# Side-chain changes in a minibinder designed against Mediator subunit 18

Target sequence: MHEVALFSQVAQARHDRLLQTLSGVVGAQPTAYTHQHVLVNKDKLVHDLHRAVSLQQDASTATGPWQARIASLPEPGSSEAIFSQVNELSSINNGDYENDKVVGHHYTDGHRFVNGNVIITIYRIFATNTLLPSTSEILLLSPPCNASQLGHLDPSGAYVIEAIVRIENGTDLKFADLARKELFAFCRDYLQGLITFQVPDRFAMDTRVKGA

Starting binder sequence: MEELREIKRKLRKAEELLKQKTPESIEEFLEIHNRELRKFDRLERRYLEGAKGDPRKRAAVIRILRRYYRIFAKNSKKLRKLIKAGVKYERRSQ

The predicted pose of the binder on its target:
């Protein structure tokens, strides 16, 4: 599958108002979410293993199964939006990552809006200064660290804004073009004056394992 | 159905706030609009669950709910037009 994406950000002080205004402009309530992420080097790419969690002041609990997202380096030659191949696994087996190295552990906490085929997420990344989990800890339903052990990855507290359209057959240029048009109509026209979207450097989104 | 009529009444009041075109009136609009959206989402789930297993009842429920969704959509379009036109929607920066 493929994704077409645009990015932005919002300062912490403006975040709550932005959510309220987006609800008003979209005409729908966002879905709140928190995901635990474990980054694993496998097959020359970084795999993002993630699950839904509930963070409490003194504990966290898993609320969904482990899933995997494997994104390739975004395609060159598109200056208008990020275009990347993504492989998603709706579940993983306990042994699938048993022998692979954990290289990252963080949490995303945020909100999701949907407008047609456009998915907008507004989130922050929280990380811990504690040791990385082992692959055996990934396979266990151990509680993740509690909220008091987390700190913002970005010390400013700014939120990332991501807008995507997903394409089942992204090699078909007709579907890719339709996805770009819908993304731009919503992000650059409909949300004009509210959010200014940008295209990040595609190498900043590189998932390839270094030294492989 | 009385709960849906209350939502419509409050959305009509919220629509009047958009005519004032001030950050304060837009903030009040958003408070009302988003509160009524949350109520509507709960009612939608309840009504659809009550129609579970009855396709004719479910279709009738969806038709009613769609009428009220259009009221939300109308107000959303009005707010979007104000923002696109450059109307200030945030109070003084803090």
């Amino acid at each position: 599958m493929h994704e077409v994406a645009l990015f932005s950000q919002v300062a912490q002080a403006r975040h709550d108002r932005l959510l309220q205004t987006l609800s008003g402009v979209v005409g729908a309530q966002p879905t709140a979410y928190t995901h635990q992420h474990v980054l694993v080097n496998k097959d020359k790419l970084v795999h993002d293993l993630h699950r839904a969690v509930s963070l409490q002041q003194d504990a966290s609990t898993a609320t969904g199964p482990w899933q995997a997202r494997i994104a390739s380096l975004p395609e060159p030659g598109s200056s208008e939006a990020i275009f990347s191949q993504v492989n998603e696994l709706s579940s993983i087996n306990n042994g699938d990552y048993e022998n692979d190295k954990v290289v990252g552990h963080h949490y995303t906490d945020g909100h999701r809006f949907v407008n047609g085929n456009v998915i907008i997420t507004i989130y922050r990344i929280f990380a811990t200064n504690t040791l990385l989990p082992s692959t055996s800890e990934i396979l266990l339903l151990s509680p993740p660290c509690n909220a008091s052990q987390l700190g913002h990855l970005d010390p400013s507290g700014a939120y990332v804004i991501e807008a995507i359209v997903r394409i089942e057959n992204g090699t078909d240029l007709k579907f890719a073009d339709l996805a770009r048009k819908e993304l731009f109509a919503f992000c650059r026209d409909y949300l004009q004056g509210l959010i200014t979207f940008q295209v990040p450097d595609r190498f900043a989104m590189d998932t390839r394992v270094k030294g492989a | 159905m009385e709960e849906l009529r209350e939502i419509k009444r409050k959305l009509r009041k919220a629509e009047e706030l958009l005519k004032q075109k001030t950050p304060e009136s837009i903030e009040e609009f958003l408070e009302i609009h988003n509160r009524e959206l949350r109520k509507f989402d709960r009612l939608e789930r309840r009504y659809l669950e009550g129609a579970k297993g009855d396709p004719r009842k479910r279709a009738a429920v969806i038709r009613i709910l769609r009428r009220y969704y259009r009221i939300f959509a109308k107000n959303s379009k009005k707010l979007r037009k104000l923002i696109k036109a450059g109307v200030k929607y945030e109070r003084r920066s803090q």

The target was Mediator of RNA polymerase II transcription subunit 18 from Rachicladosporium, or possibly one domain of it. The site comprised a helix running from R14 to V26, the loop G27 to Q29 after it, and a second patch from D189 to L194. The 94-residue binder addressed it with helices 2 and 3 and a C-terminal loop. All structures and binding effects described here were computed, not measured. Each design was compared with its parent sequence, the best design up to that point.

(1) R80N made the modelled interaction much weaker and was discarded. In binder helix 3, R80 had rested against target V25 and Y190, whereas the asparagine variant could not be placed reliably on the target. Asparagine is much shorter and uncharged, and probably could not supply the same reach and packing.

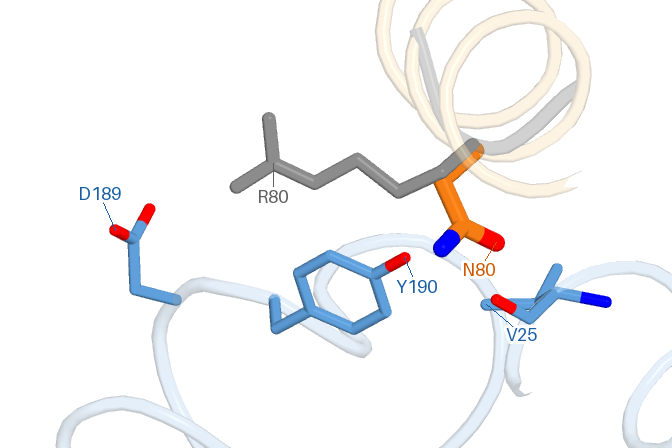
R80N overlaid on the parent pose near target V25, D189 and Y190, with the old side chain gray, the new one orange and target residues blue. These views use one predicted model apiece and draw its polar contacts as dashes; the text follows the consensus of the predictions, so the two can differ.

(2) E6R, R56E and R80K together were strongly favored by the calculation, and all three entered the parent sequence. Binder positions 6 and 56 made no consistent target contact before or after. K80 kept the packing against target V25 and Y190 and added a hydrogen bond to N115. Nearby, binder I83 gained packing and a backbone hydrogen bond with target Q192, and binder K84 met target Y190. Lysine retains a long, positively charged side chain, but the gain could not be assigned to any one change.

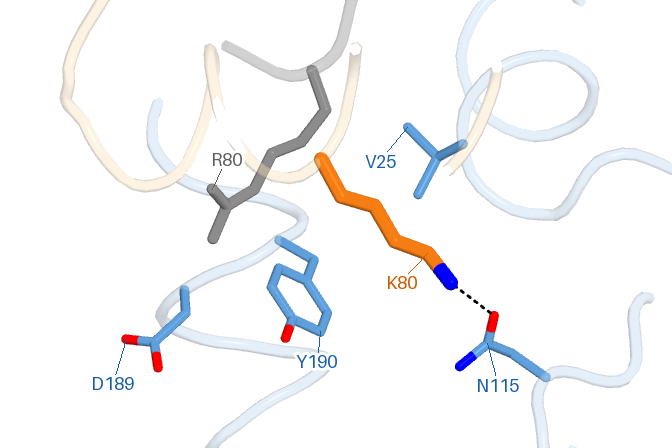
R80K with target V25, N115, D189 and Y190.

(3) The combination of E49R, K52R and Y89D was predicted to be harmful and was dropped. Binder positions 49 and 52 remained out of steady contact. In the C-terminal loop, Y89 had packed against target T21, Q192 and L194 and hydrogen-bonded to the backbone of the last two; D89 touched only G193. Binder I83 and K88 picked up contacts with target L194, apparently without making up for the lost ring.

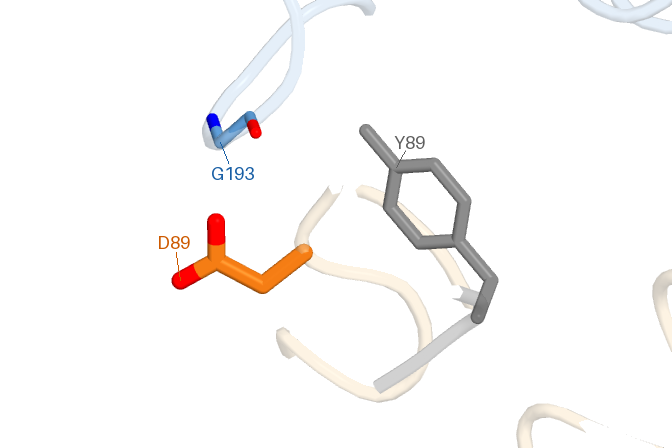
Y89D near target G193, with the old binder overlaid on the new pose.

(4) With K80M, the modelled interaction became much weaker, so lysine stayed. Methionine contacted more hydrophobic residues, adding target L191 and L194 to V25 and Y190, but lost the hydrogen bond to N115. The pose also shifted, and binder L37 left target A28 and Q29. Length alone therefore seemed insufficient at position 80, where a charged tip may help to keep the binder in register.

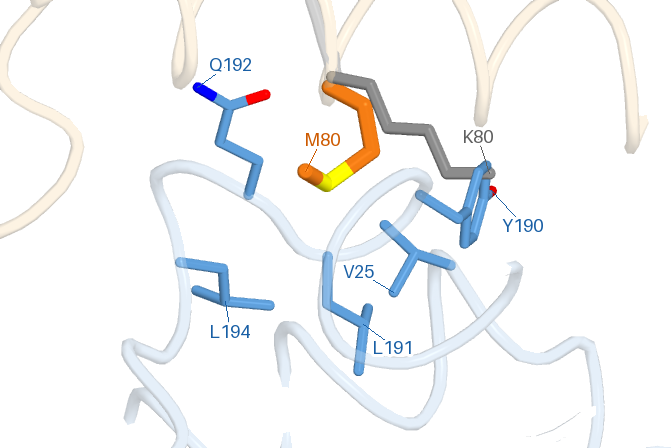
K80M with target V25, Y190, L191, Q192 and L194, the old binder overlaid on the new pose.

(5) Y89D on its own was disfavored by the calculation and was not kept. The tyrosine's contacts with target T21, Q192 and L194 disappeared, and aspartate formed no steady replacements. Binder I83 also lost its contacts with target Q192. A short carboxylate is probably a poor substitute for a ring on this partly hydrophobic surface, and this change could have accounted for the decline in design 3.

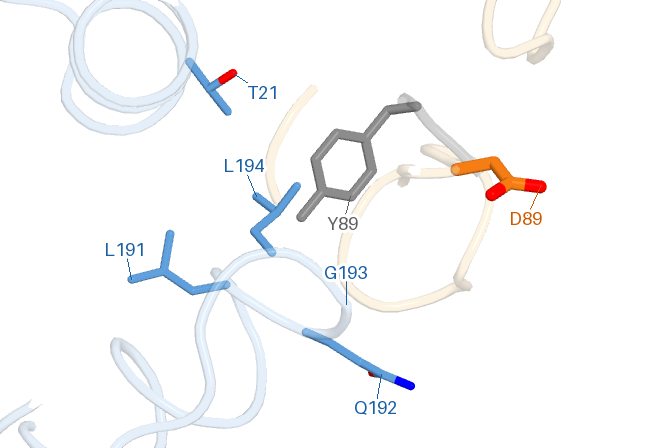
Y89D with target T21 and L191 to L194.

(6) H33F strengthened the modelled interaction and joined the parent sequence. In binder helix 2, H33 had hydrogen-bonded to the backbone of target S23 and packed against G24. Phenylalanine gave up that bond and covered both G24 and G27. Glycines leave the backbone exposed, which plausibly suits a flat, nonpolar ring. Binder S76 gained a hydrogen bond to the target V25 backbone, while binder K80 lost its bond to target N115, suggesting that the latter was dispensable.

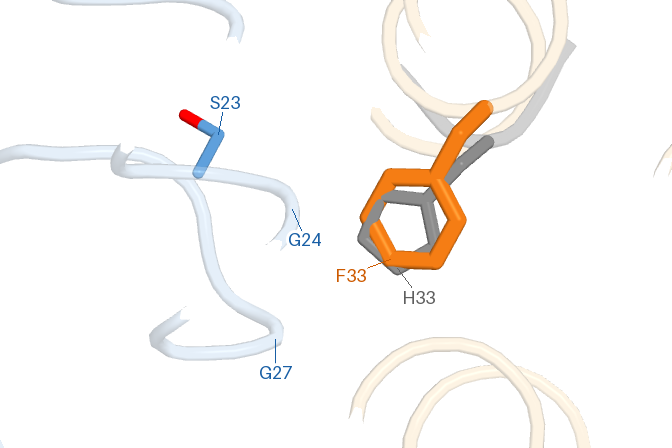
H33F with target S23, G24 and G27.

(7) L37E, S76Q and I83V were together predicted to be very harmful and were rejected. Binder L37 had packed against target A28 and Q29, S76 had hydrogen-bonded to the backbone of target G24, V25 and G27, and I83 had touched target Y190. No dependable binding pose remained. A new charge at 37, extra bulk at 76 or reduced packing at 83 could each have contributed.

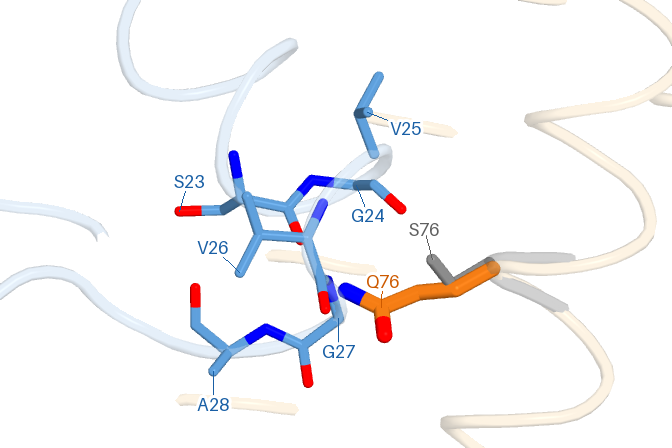
S76Q overlaid on the parent pose, with target S23 to A28.

(8) The calculation strongly disfavored L79K, Y89M and E90R in combination, and the parent sequence stood. The variant had no trustworthy pose. Lysine brought a charge to where binder L79 had covered target G24 and V25, and methionine removed the ring and hydroxyl with which Y89 had met target Q192 and L194. Arginine replaced the salt bridge from binder E90 to target R14 with a potential repulsion. These effects were not separated.

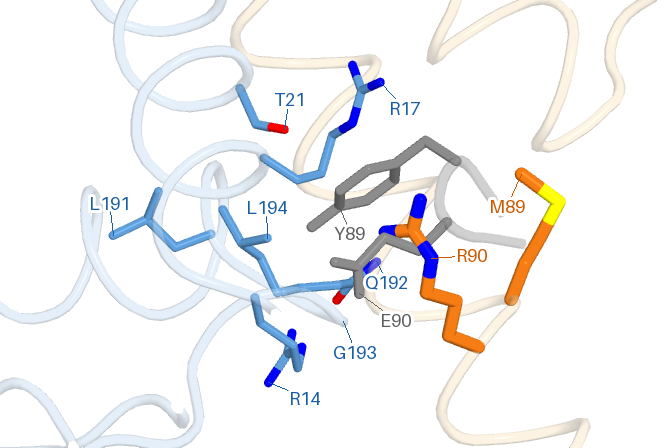
Y89M and E90R overlaid on the parent pose, with target R14, R17, T21 and L191 to L194.

(9) K80R, K88P and Y89D gave a weaker modelled interaction and were not carried forward. R80 packed against target V25 and hydrogen-bonded to its backbone and to N115, though it lost Y190. Binder position 88 had no steady contact as lysine or proline, and D89 again lost the tyrosine's hold on target Q192 and L194. Given design 5, Y89D was the likeliest cause, although proline may also have constrained the loop.

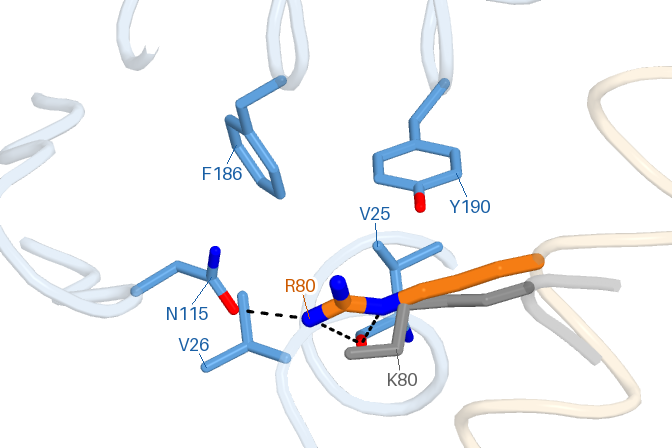
K80R with target V25, V26, N115, F186 and Y190.

(10) E27D, F33W and L79I left the modelled interaction about unchanged, and the parent sequence was retained. Binder D27 kept the salt bridge to target R17 but not the packing against it. W33 covered target S23 as well as G24 and G27, and I79 still met G24 and V25. Elsewhere, binder Y69 gained a hydrogen bond to the target G27 backbone, while some contacts around target D189 to Q192 were lost. Each change preserved its side chain's chemical class, which may explain the tolerance.

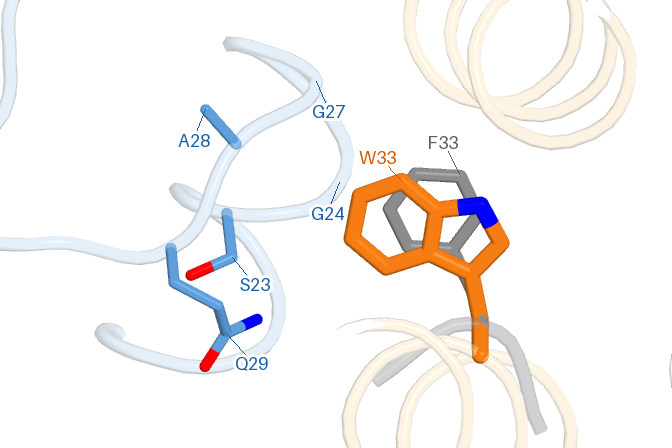
F33W with target S23, G24, G27, A28 and Q29.

(11) Pairing S76Y with E90M made the modelled interaction far weaker, and both were discarded. The calculation no longer settled on a convincing complex. Tyrosine was probably too large for the space where binder S76 had bonded to the backbone of target G24, V25 and G27. Methionine could not keep the salt bridge from binder position 90 to target R14, so either change may have mattered.

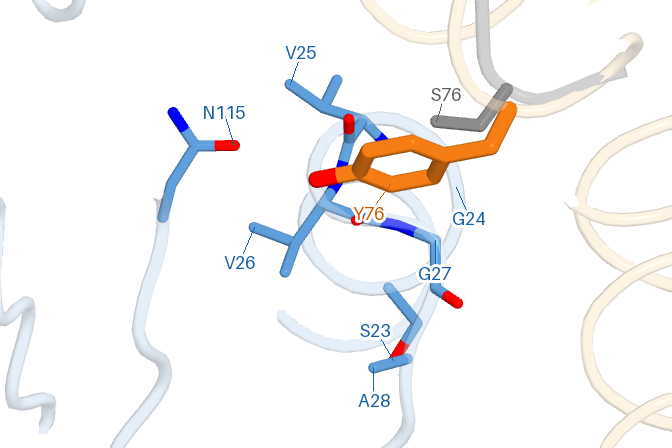
S76Y overlaid on the parent pose, with target S23 to A28 and N115.

(12) R38K was predicted to be harmless but offered no clear gain, so arginine stayed. Both side chains packed against target Q29 from binder helix 2, suggesting that this contact did not depend on the guanidinium group.

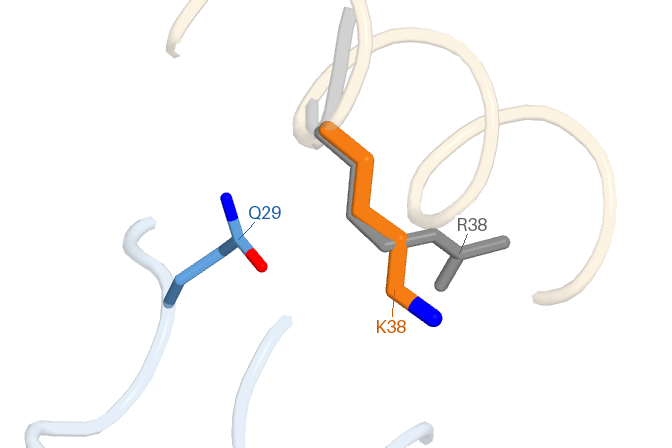
R38K with target Q29.

(13) L30A with L79A was heavily disfavored by the calculation and was set aside. Binder L30 had rested on target T21, and binder L79 on target G24 and V25. With both shortened, no reliable pose was found. Alanine is compatible with helices, so lost hydrophobic packing against the target helix was the likely cause, though the share of each leucine remained unknown.

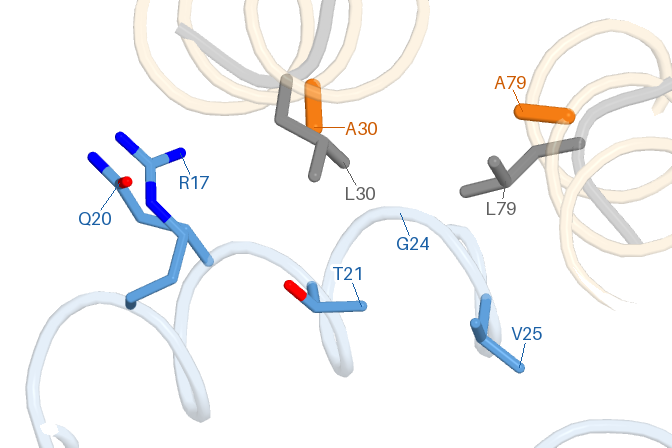
L30A and L79A overlaid on the parent pose, with target R17, Q20, T21, G24 and V25.

(14) S76V alone was predicted to be very harmful, and serine was kept. Binder S76 had hydrogen-bonded to the backbone of target G24, V25 and G27; the valine variant had no credible pose. Valine lacks the hydroxyl and adds a branch close to the main chain. Designs containing the larger polar residues glutamine and tyrosine had also fared badly, consistent with a need for both small size and hydrogen bonding here.

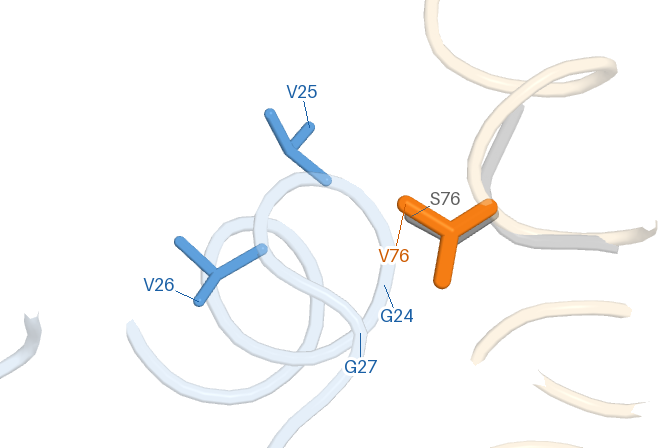
S76V overlaid on the parent pose, with target G24 to G27.

(15) K80R and K88Y made the modelled interaction stronger, and both were adopted into the parent sequence. R80 kept the packing against target V25 and Y190 and added hydrogen bonds to the V25 backbone and N115. Y88 packed against target L194, where lysine had made no steady contact, and binder I83 met target L191 and L194. Binder Y89 now lay against target G193, without its hydrogen bonds to Q192 and L194. Better burial of the target leucines and the arginine's bonds could both have helped; neither change was tested alone.

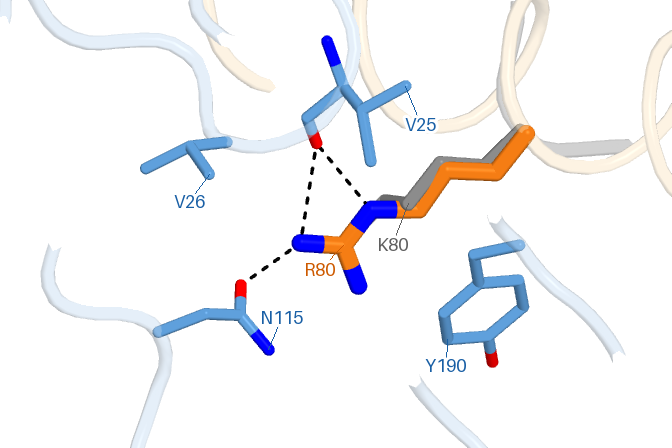
K80R with target V25, V26, N115 and Y190.

(16) E44K and G50E were predicted to be neutral as a pair and were not retained. Both lay in binder helix 2, and neither position contacted the target consistently before or after, which probably explained the indifference to their charges.

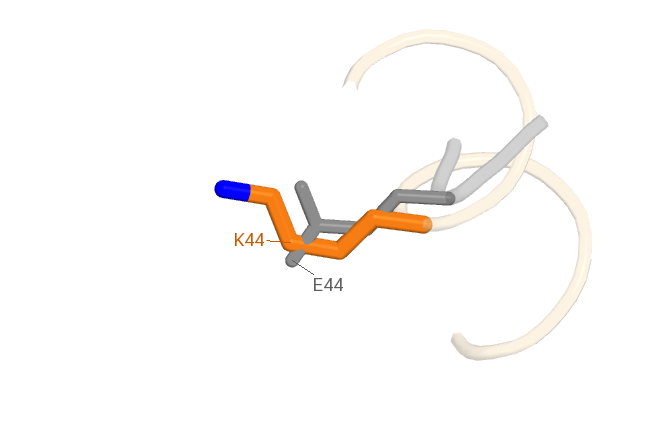
E44K, with no target residue close enough to be drawn.

(17) The modelled interaction stayed much the same with K10R, leaving the parent sequence in place. This change in binder helix 1 conserved the positive charge, and neither residue engaged the target.

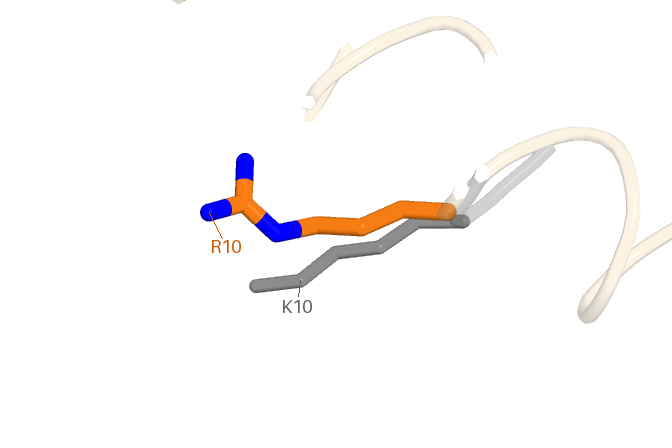
K10R, with no target residue near enough to show.

(18) K74R was neither favored nor disfavored by the calculation and was not taken up. Although binder position 74 shared helix 3 with S76 and R80, it made no lasting target contact as lysine or arginine.

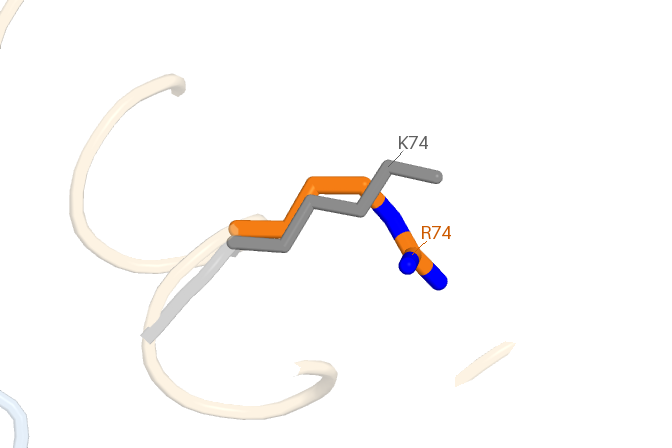
K74R, with no target residue within drawing range.

Design 15 was the best overall, with a confidently modelled interface and a much stronger predicted interaction than the starting binder. It differed from the start by E6R, H33F, R56E and K88Y, position 80 having returned to arginine. The contacts did not reveal whether E6R or R56E contributed.

Final binder sequence: MEELRRIKRKLRKAEELLKQKTPESIEEFLEIFNRELRKFDRLERRYLEGAKGDPEKRAAVIRILRRYYRIFAKNSKKLRKLIKAGVYYERRSQ

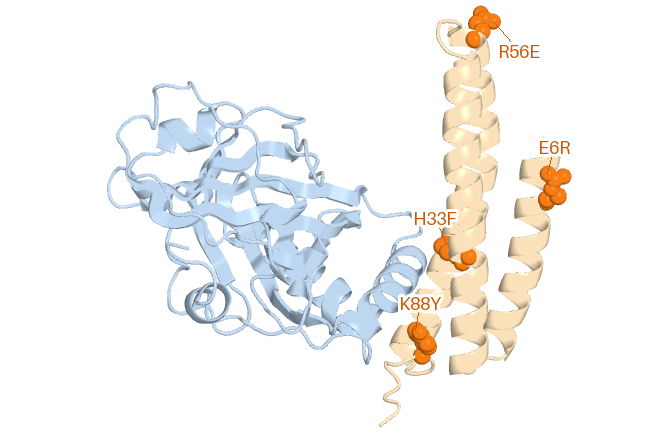
The final complex, with the target pale blue, the binder pale orange and side chains that differ from the start shown as orange spheres.

For this target, the predictions favored a small hydroxyl-bearing side chain, serine, at binder position 76, against the target backbone at G24 and V25. At position 80 they favored a long cation, arginine or lysine, lying across target V25 and Y190. Phenylalanine was preferred to histidine at 33, over target G24 and G27, and tyrosine to aspartate at 89. The best model also placed binder I83 and Y88 against target L194, leucines at binder positions 30, 37 and 79 along target T21 to Q29, and binder glutamates 31 and 90 opposite target R17 and R14, although these were not tested singly. The calculations argued against larger or nonpolar residues at 76, asparagine or methionine at 80, and aspartate at 89. Less specifically, they disfavored combinations that shortened or charged the interface leucines or removed the acid at 90.